An antibody Fv against a ToxB-like fungal protein

A lone aspartate, just past a proline and a phenylalanine in a surface loop, supplied the only charged side chain of the site studied here. It belonged to the ToxB-like N-terminal ascomycota domain-containing protein of the Colletotrichum orchidearum species complex. All structures and outcomes below were computed, with each design judged at its modelled interface, and none was measured.

Target, possibly one domain of the protein: MARLSHLVFALCAALAQVAPASALQACSVKISSSSGAGGGTCVTGSTSGSIQVPGGPSVAYVVADPCEFTITNGPFDGITGTATKVDKC

Starting Fv: VH: QVQLQHSGGGLEQPGGSLRISCAASGFTFSKHAMSWVRQAPGKGLQWVSTISDGGSKTHYADSVRGRFTVSRDTSKNMVYLQMNSLRVEDTALYYCVKQDGFDHFWGQGTLVTVSS VL: DIQMTQSPATLSVSPGETVTLSCRASQSILNVLAWYRHKAGQAPMILVSGASARASGAPARFSGSGYGTEFTLTITSLQSEDFAVYYCLQDYDYPWTFGQGTKVEVK

Predicted structure:
């Protein structure tokens, strides 16, 4: 599950020693609440950040290349988050 | 200023029960998950339990699952840990922890002693 | 469970020295690692989160680095309040686990 996908990212990161930074995957990050409020951003490569849900929590996350999304300061009721592959930010 | 005020610690016998509490102020309580972390005498830090911002999701360390219950009351800005079937190894200083992004803010702790 | 291993267990140093503490995870935790300073009689103080982001209120002499399984905390110019126990924490996956601690003590 999430651990297996993180192992894949760790292996890819080790192999990426020879890859330039410009080859990193762009990801559309979206956080939404059950009420429909939310936020989004676009990131490239492995990164971390936070998104303020309007009227709700500030949600911290990690995106591991390519686009594996994890909420790091949860758990939160009624919050979902995704990272989706896109061509560029 | 964030403050986490503990109460309810004390001495219990094995098999007994105790509820410890944490009063939160200085932040919007309903937007944050909260955790309990403990430190037994002479030992390192150990995570105990986490409760979601709305209270519908809970997680427990295996050593306390089924015996401890974490809860919160948003109207009172309180986090609780109900500890049942206490064991000597539950003796520790119990910290309430506010989760805030990657950062965590810790209270000063309350001592729970379990001895016969 | 993800095991966190800290090294060294104890470090004897003089004030003003620069030290590096290590923390290793048994599997990748990405950058989801925090460093804490714990002085006796006080609450643990977060120093670094996200492996490398210095926490609000943490002195500038603390810096962290690492990704995946290997992490370090560097303390430049040790001050008197830095003689304490240091813990790393992964809160990447349940159960959250701490390293066993590194005690930094005066030589």
């Amino acid at each position: 599950m999430a651990r297996l996908s993180h192992l894949v990212f760790a292996l890819c990161a080790a192999l990426a020693q020879v890859a330039p930074a410009s080859a990193l995957q762009a990801c559309s990050v979206k956080i939404s609440s059950s009420s429909g409020a939310g936020g989004g951003t676009c990131v490239t490569g492995s990164t971390s950040g936070s998104i303020q849900v309007p009227g709700g929590p500030s949600v911290a996350y990690v995106v591991a290349d390519p686009c594996e999304f994890t909420i790091t300061n949860g758990p939160f009721d009624g919050i979902t988050g995704t990272a989706t592959k896109v061509d560029k930010c | 200023q964030v403050q986490l005020q503990h109460s309810g610690g004390g001495l219990e016998q094995p098999g007994g029960s105790l509820r410890i509490s944490c009063a939160a102020s200085g932040f919007t309580f309903s937007k944050h998950a909260m955790s309990w972390v403990r430190q037994a005498p002479g030992k390192g830090l150990q995570w105990v339990s986490t409760i979601s911002d709305g209270g519908s999701k809970t997680h427990y360390a295996d050593s306390v699952r089924g015996r401890f219950t974490v809860s919160r009351d948003t109207s009172k800005n309180m986090v609780y840990l109900q500890m049942n079937s206490l064991r000597v190894e539950d003796t520790a200083l119990y910290y309430c922890v506010k989760q805030d992004g990657f950062d965590h803010f810790w209270g000063q702790g309350t001592l729970v002693t379990v001895s016969s | 469970d993800i095991q966190m291993t800290q090294s060294p267990a104890t470090l004897s140093v003089s004030p003003g020295e620069t030290v590096t503490l290590s923390c290793r995870a048994s599997q990748s935790i990405l950058n989801v690692l925090a460093w804490y300073r714990h002085k006796a009689g006080q609450a643990p103080m977060i120093l670094v989160s996200g492996a490398s982001a210095r926490a609000s209120g943490a002195p500038a002499r603390f810096s962290g680095s690492g990704y995946g399984t290997e992490f370090t905390l560097t303390i430049t110019s040790l001050q008197s309040e830095d003689f304490a126990v240091y813990y790393c924490l992964q809160d990447y996956d349940y159960p959250w686990t701490f390293g066993q601690g590194t005690k930094v003590e005066v030589k």

H: and L: mark the antibody's heavy and light chains, and residues without a prefix are the target's. Numbering is sequential along each chain. Each candidate was built on, and compared with, the parent sequence, meaning the best design up to that point.

The first candidate combined H:p.Ser56His with L:p.Tyr92Ser. Basically, the pair pushed predicted binding nowhere, and the parent sequence stayed. In CDR-H2, the histidine kept the serine's hydrogen bonds to Asp77 and added packing against it. In CDR-L3, however, the small serine lost the tyrosine's contact with Thr70. Gains and losses may have cancelled.

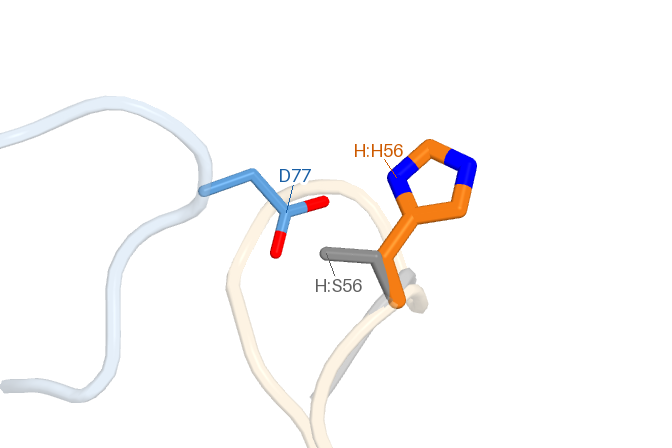
H:p.Ser56His beside Asp77, with the old side chain gray, the new one orange and the target blue, as in all close-ups. Here and below, any dashes link polar atoms that lie close in one sampled model; the text goes by what most predictions agree on, which may be fewer bonds.

Against the parent sequence, the candidate with H:p.Asp53Leu and H:p.Phe102Tyr lost on predicted affinity. H:Asp53 had packed against Phe76 and hydrogen-bonded to the backbone of Pro75 and Asp77, while H:Phe102, in CDR-H3, had rested on Thr72. Leucine removed a negative charge near Asp77 but offered no polar side chain in return. No reliable pose emerged, so neither substitution could be singled out.

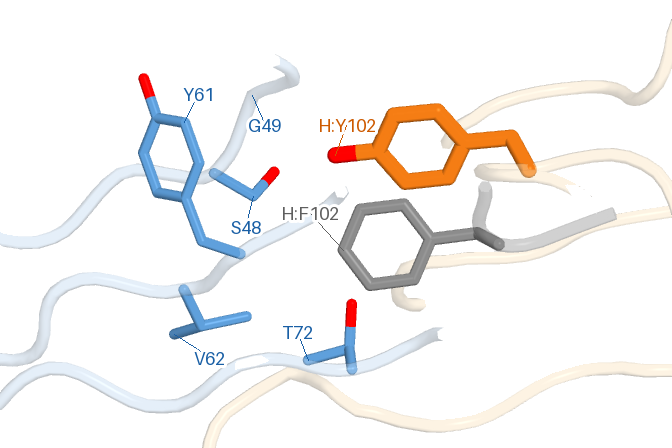
H:p.Phe102Tyr overlaid on the earlier pose, with Ser48, Gly49, Tyr61, Val62 and Thr72.

Next came H:p.His32Phe with L:p.Asp91Glu. Judged against the parent sequence, this candidate's predicted hold on the target was firmer, and it became the new parent. Position H:32, in CDR-H1, made no steady contact before or after, and glutamate at L:91 gave up the aspartate's faint touch on Thr72. The contacts did not explain the gain.

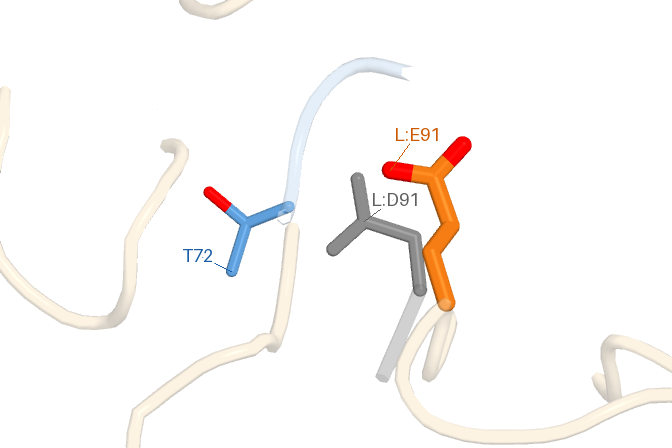
L:p.Asp91Glu with the target's Thr72.

Basically, H:p.Ser52Leu together with L:p.Tyr94Ile pushed predicted binding steeply downward. H:Ser52 had nestled against Pro75 and Phe76 and hydrogen-bonded to Asp77, whereas L:Tyr94 had only grazed Pro75. The new complex could not be modelled with confidence. Leucine is bulkier than serine and lacks its hydroxyl, which made it the likelier cause.

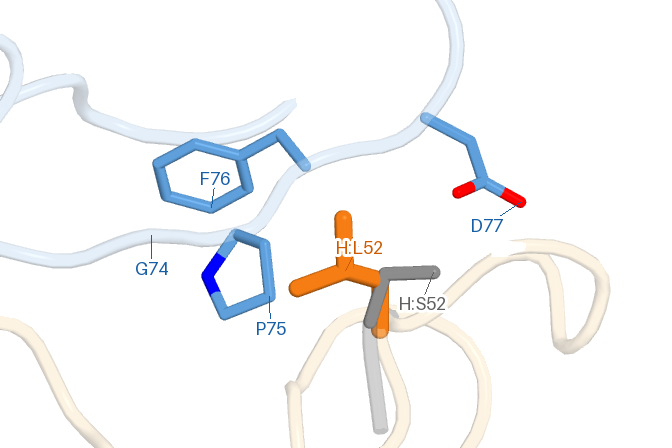
H:p.Ser52Leu overlaid on the earlier pose, with Gly74, Pro75, Phe76 and Asp77.

The pairing of H:p.Lys31Leu and H:p.Ser52Asn lost heavily to the parent sequence on predicted affinity, and its placement was uncertain. H:Lys31 had only brushed Gly56, Pro57 and Phe76, so H:Ser52 again had more to lose. Asparagine can form hydrogen bonds, but its longer side chain may have suited that close approach less well.

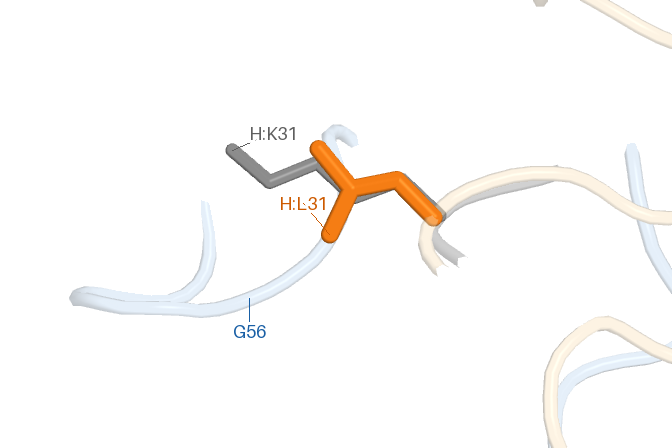
H:p.Lys31Leu overlaid on the earlier pose, with Gly56.

With L:p.Tyr94Ile and L:p.Trp96Asn, the predicted hold on the target was far firmer than the parent's, and both substitutions were carried forward. These CDR-L3 positions touched the target only lightly: L:Ile94 skimmed Gly74 as well as Pro75, and L:Asn96 skimmed Thr72 where tryptophan had skimmed Gly74. The larger change was a shift in pose. H:Phe32 now packed against Pro57, H:Ala33 against Gly74 and H:His59 against Pro75, while L:Leu30 left Val62 and L:Val32 left Thr72. Smaller side chains in CDR-L3 may have let the heavy chain settle more closely.

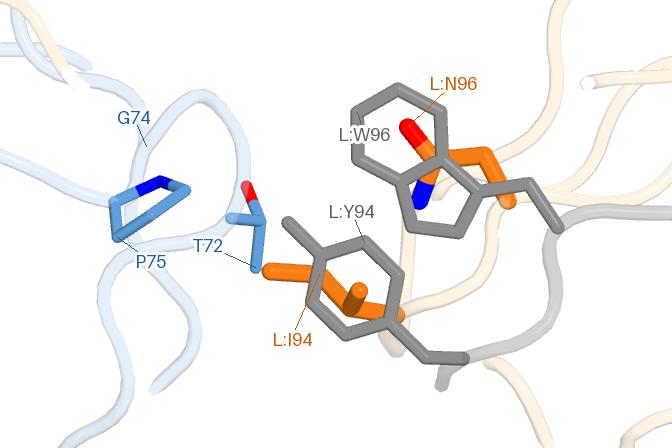
L:p.Tyr94Ile and L:p.Trp96Asn, with the old binder overlaid on the new pose near Thr72, Gly74 and Pro75.

Basically, L:p.Leu30Thr pushed predicted binding far downward. In the shifted pose, this CDR-L1 leucine had lain against Ser46 and Thr47, and with threonine no dependable pose was found. Because the substitution came alone, the loss could be assigned to it. The shorter, more polar side chain probably could not provide the same packing.

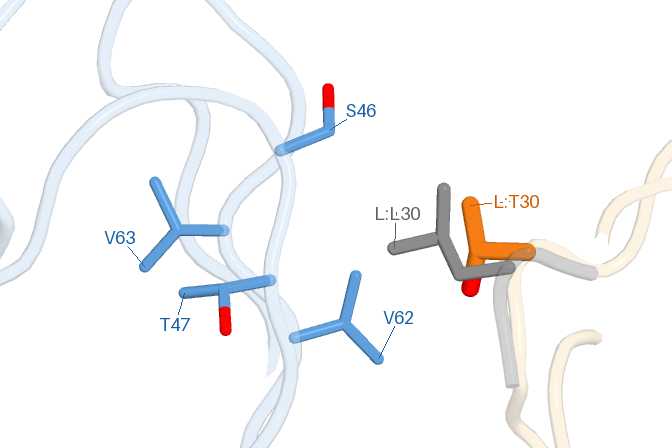
L:p.Leu30Thr overlaid on the earlier pose, with Ser46, Thr47, Val62 and Val63.

Against the parent sequence, the candidate carrying H:p.His59Val and L:p.Asn96Ser lost on predicted affinity by a wide margin. H:His59 had packed against Pro75, while L:Asn96 had hardly reached Thr72. A flat ring is a good partner for proline, and valine may have been too short to replace it, though the model was too uncertain to show this.

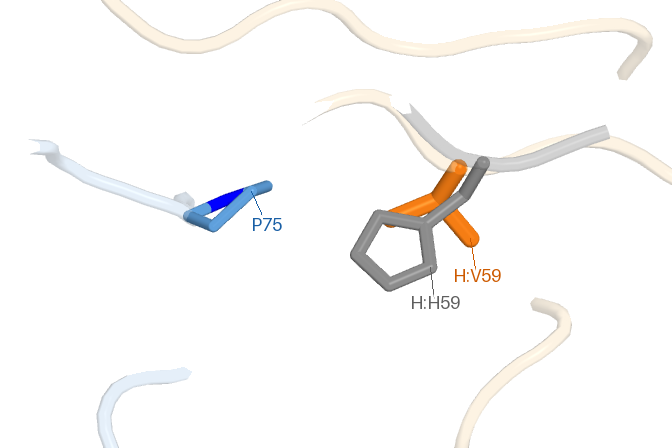
H:p.His59Val overlaid on the earlier pose, with Pro75.

The next candidate held H:p.Phe32Tyr and L:p.Glu91Asn, and its predicted grip was much looser than the parent's. Phenylalanine had packed against Gly56 and Pro57, but tyrosine made no lasting contact. Asparagine at L:91 merely grazed Thr70 and Thr72, much as glutamate had grazed Thr72. The added hydroxyl at H:32 may have been a poor fit for the largely nonpolar glycine and proline surface.

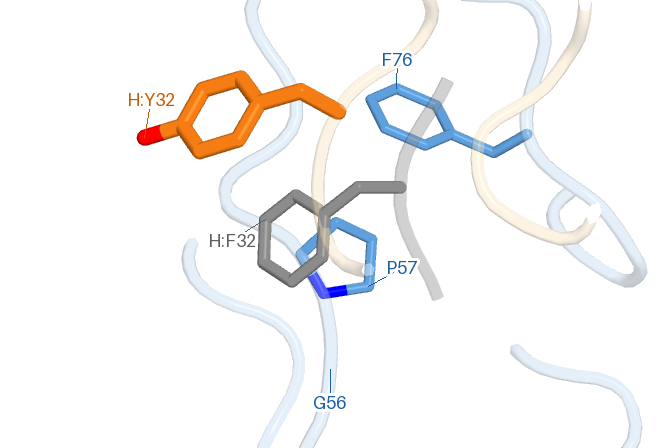
H:p.Phe32Tyr with Gly56, Pro57 and Phe76.

Basically, H:p.Lys31Arg plus H:p.Ser52Lys drove predicted binding sharply downward and left no credible pose. Arginine kept the charge of H:Lys31, which had rested on Gly56. Lysine at H:52 might seem a natural partner for Asp77, but serine was already close enough to hydrogen-bond with it, and a long side chain probably had little room beside Pro75 and Phe76.

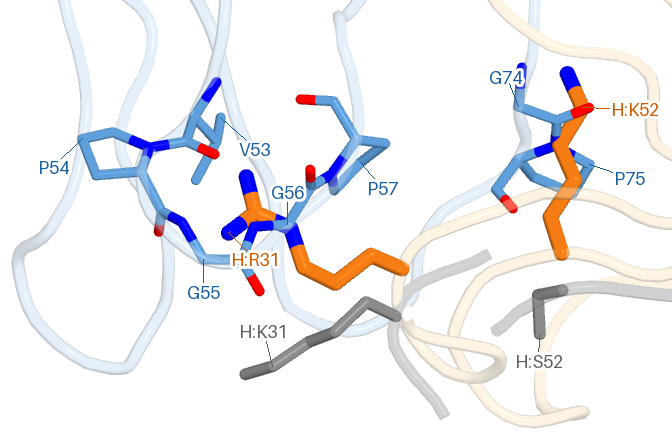
H:p.Ser52Lys and H:p.Lys31Arg overlaid on the earlier pose, with Val53 to Pro57, Gly74 and Pro75.

The candidate with H:p.Asp53Tyr and H:p.Gly101Tyr lost badly to the parent sequence on predicted affinity. H:Asp53 had contacted Phe76 and the Asp77 backbone, and H:Gly101 had paired backbone to backbone with Ser58. Glycine lets a loop lie very close to a strand, so tyrosine may have crowded CDR-H3 away. Without a trustworthy pose, either ring could have been responsible.

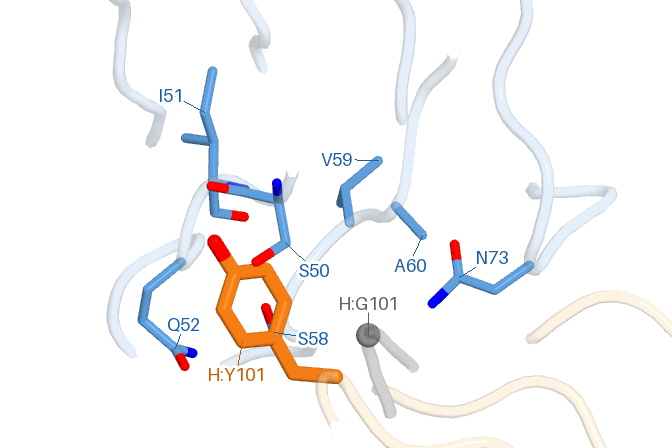
H:p.Gly101Tyr overlaid on the earlier pose, with Ser50 to Gln52, Ser58 to Ala60 and Asn73.

For H:p.Lys31Ser with H:p.Asp100Leu, the predicted hold was far looser than that of the parent sequence. Serine traded the lysine's packing on Gly56 for glancing contact with Pro57 and Phe76. Leucine lost the aspartate's hydrogen bond to the Ser58 backbone and only brushed Thr72. The pose shifted, restoring starting contacts from H:Asp53 to Pro75 and from L:Tyr67 to Ser46, but breaking the packing of H:Phe32 on Pro57, H:Ala33 on Gly74 and H:His59 on Pro75. The earlier improvement in fit appeared to have been undone.

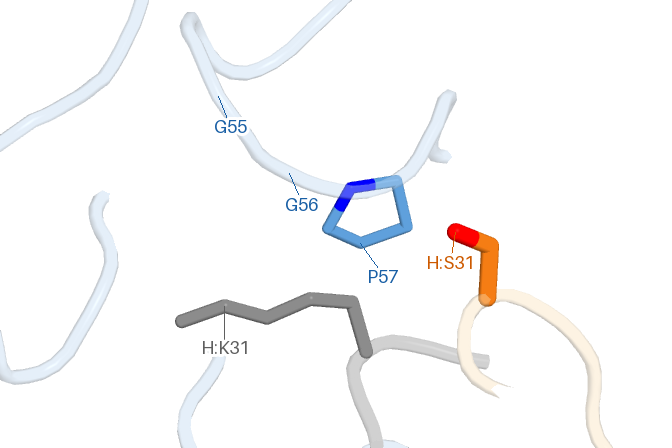
H:p.Lys31Ser with Gly55, Gly56 and Pro57.

Basically, H:p.Asp53Trp and H:p.Phe102Pro together pushed predicted binding a long way downward, with no convincing pose. Tryptophan put a large ring where aspartate had met Phe76 and the Asp77 backbone. Proline removed the ring that now covered Gly49 and Ala60, and may also have distorted CDR-H3. Once again, removing the like charge near Asp77 brought no visible benefit.

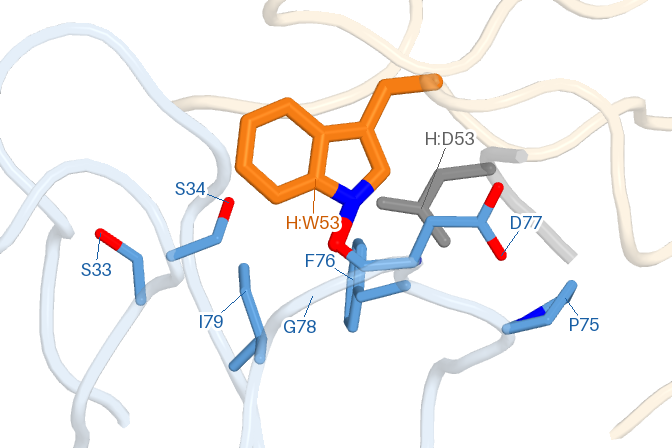
H:p.Asp53Trp with Ser33, Ser34 and Pro75 to Ile79.

Against the parent sequence, the combination of H:p.Ser52Asn and H:p.Phe102Met lost heavily on predicted affinity. Asparagine hydrogen-bonded to Asp77 and the Pro75 backbone but lacked the serine's packing on Pro75 and Phe76. Methionine found no steady contact in place of Gly49 and Ala60. As the pose moved, H:Ala33 left Gly74, and the backbones of H:Gly54 and H:Gly55 let go of Asp77. Keeping a hydrogen bond at H:52 was evidently not enough to preserve the surrounding fit.

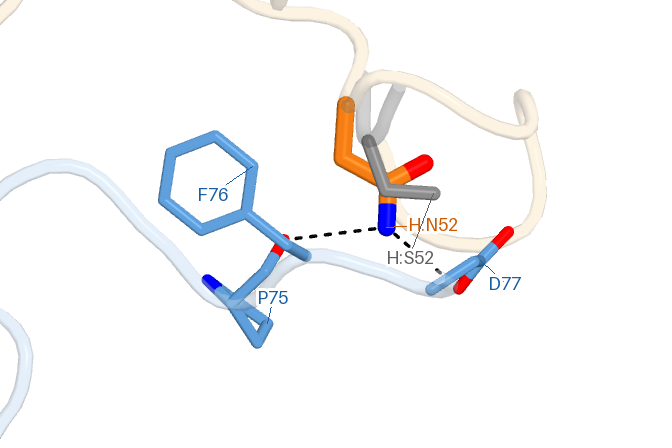
H:p.Ser52Asn with Pro75, Phe76 and Asp77.

L:p.Asn96Trp restored the starting residue at that position. Judged against the parent sequence, its predicted hold was firmer, and it became the new parent. Tryptophan, like asparagine, scarcely touched Thr72. Elsewhere, H:Gly101 gained a hydrogen bond to Asn73, L:Asn31 to the Ser48 backbone and L:Tyr67 to the Ser46 backbone, although H:Gln99 stopped packing against Asn73. The ring probably helped indirectly, by supporting nearby loops. This also pointed to L:Ile94 as the source of the earlier pair's gain.

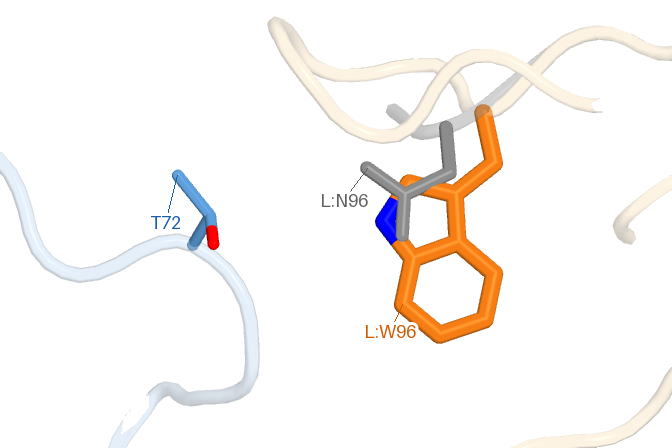
L:p.Asn96Trp with the target's Thr72.

Basically, H:p.Ser52Leu with L:p.Asn31Lys sent predicted binding far downward, and the complex had no reliable pose. Leucine again removed the hydroxyl that met Asp77. L:Asn31 had hydrogen-bonded to both the side chain and the backbone of Ser48, an arrangement that suits a short amide and that lysine would probably struggle to copy.

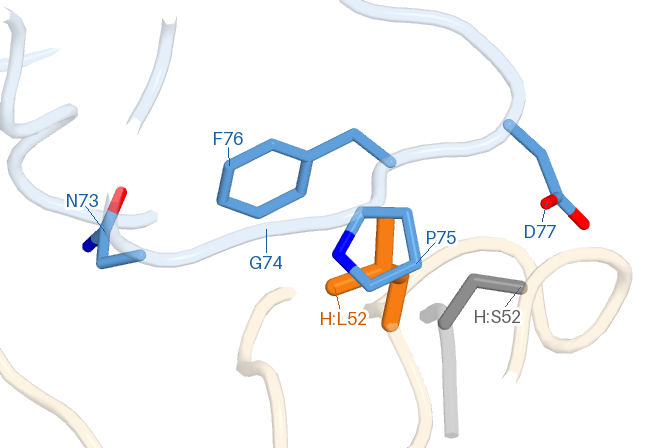
H:p.Ser52Leu overlaid on the earlier pose, with Asn73 to Asp77.

The candidate with H:p.Ser52Tyr and L:p.Leu30Lys lost to the parent sequence by a large margin on predicted affinity. Tyrosine retained a hydroxyl, but on a ring probably too big for the serine's place against Pro75, Phe76 and Asp77. Lysine introduced a charge where leucine had packed against Ser46 and Thr47. No pose was firm enough to separate these explanations.

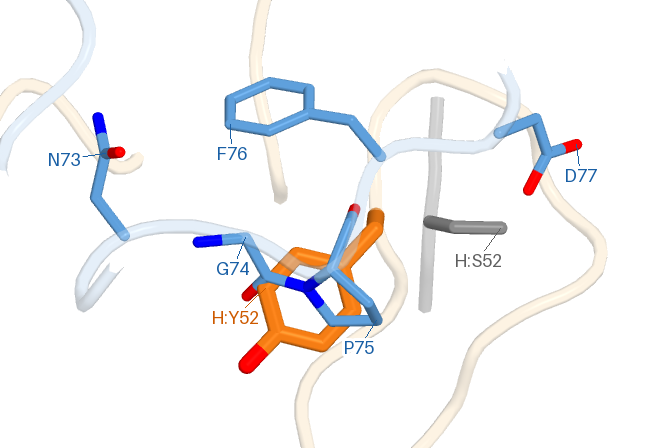
H:p.Ser52Tyr overlaid on the earlier pose, with Asn73 to Asp77.

The best design overall carried H:p.His32Phe, L:p.Asp91Glu and L:p.Tyr94Ile. Its interface was modelled with confidence, and its predicted binding was far better than that of the starting Fv.

Final Fv: VH: QVQLQHSGGGLEQPGGSLRISCAASGFTFSKFAMSWVRQAPGKGLQWVSTISDGGSKTHYADSVRGRFTVSRDTSKNMVYLQMNSLRVEDTALYYCVKQDGFDHFWGQGTLVTVSS VL: DIQMTQSPATLSVSPGETVTLSCRASQSILNVLAWYRHKAGQAPMILVSGASARASGAPARFSGSGYGTEFTLTITSLQSEDFAVYYCLQEYDIPWTFGQGTKVEVK

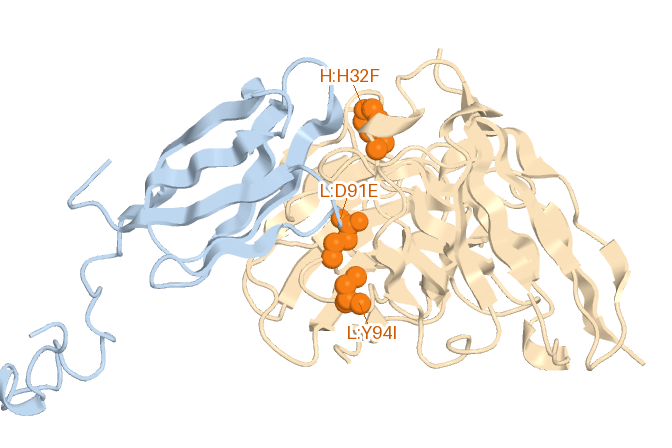
The final complex, with the target pale blue, the binder pale orange and the side chains that differ from the start as orange spheres.

The predictions favored a compact, polar CDR-H2 around Pro75, Phe76 and Asp77, with serine at H:52, aspartate at H:53, and hydrogen bonds to Asp77 from H:Gly54, H:Gly55 and H:Ser56. They favored rings against the target's prolines and smallest residues: H:Phe32 on Gly56 and Pro57, H:His59 on Pro75, and H:Phe102 on Gly49 and Ala60. H:Asp100 and H:Gly101 met the Ser58 backbone, while L:Leu30 and L:Asn31 supplied packing and hydrogen bonds from Ser46 to Ser48. At the edge of the contact, isoleucine at L:94 and tryptophan at L:96 were preferred, apparently for their effect on the overall fit.

The predictions argued against larger side chains at H:52 or H:101, hydrophobic replacements for H:Asp53 or H:Asp100, and polar replacements for L:Leu30. Of these warnings, only that against threonine at L:30 came from a lone substitution, and the rest were inferred from pairs.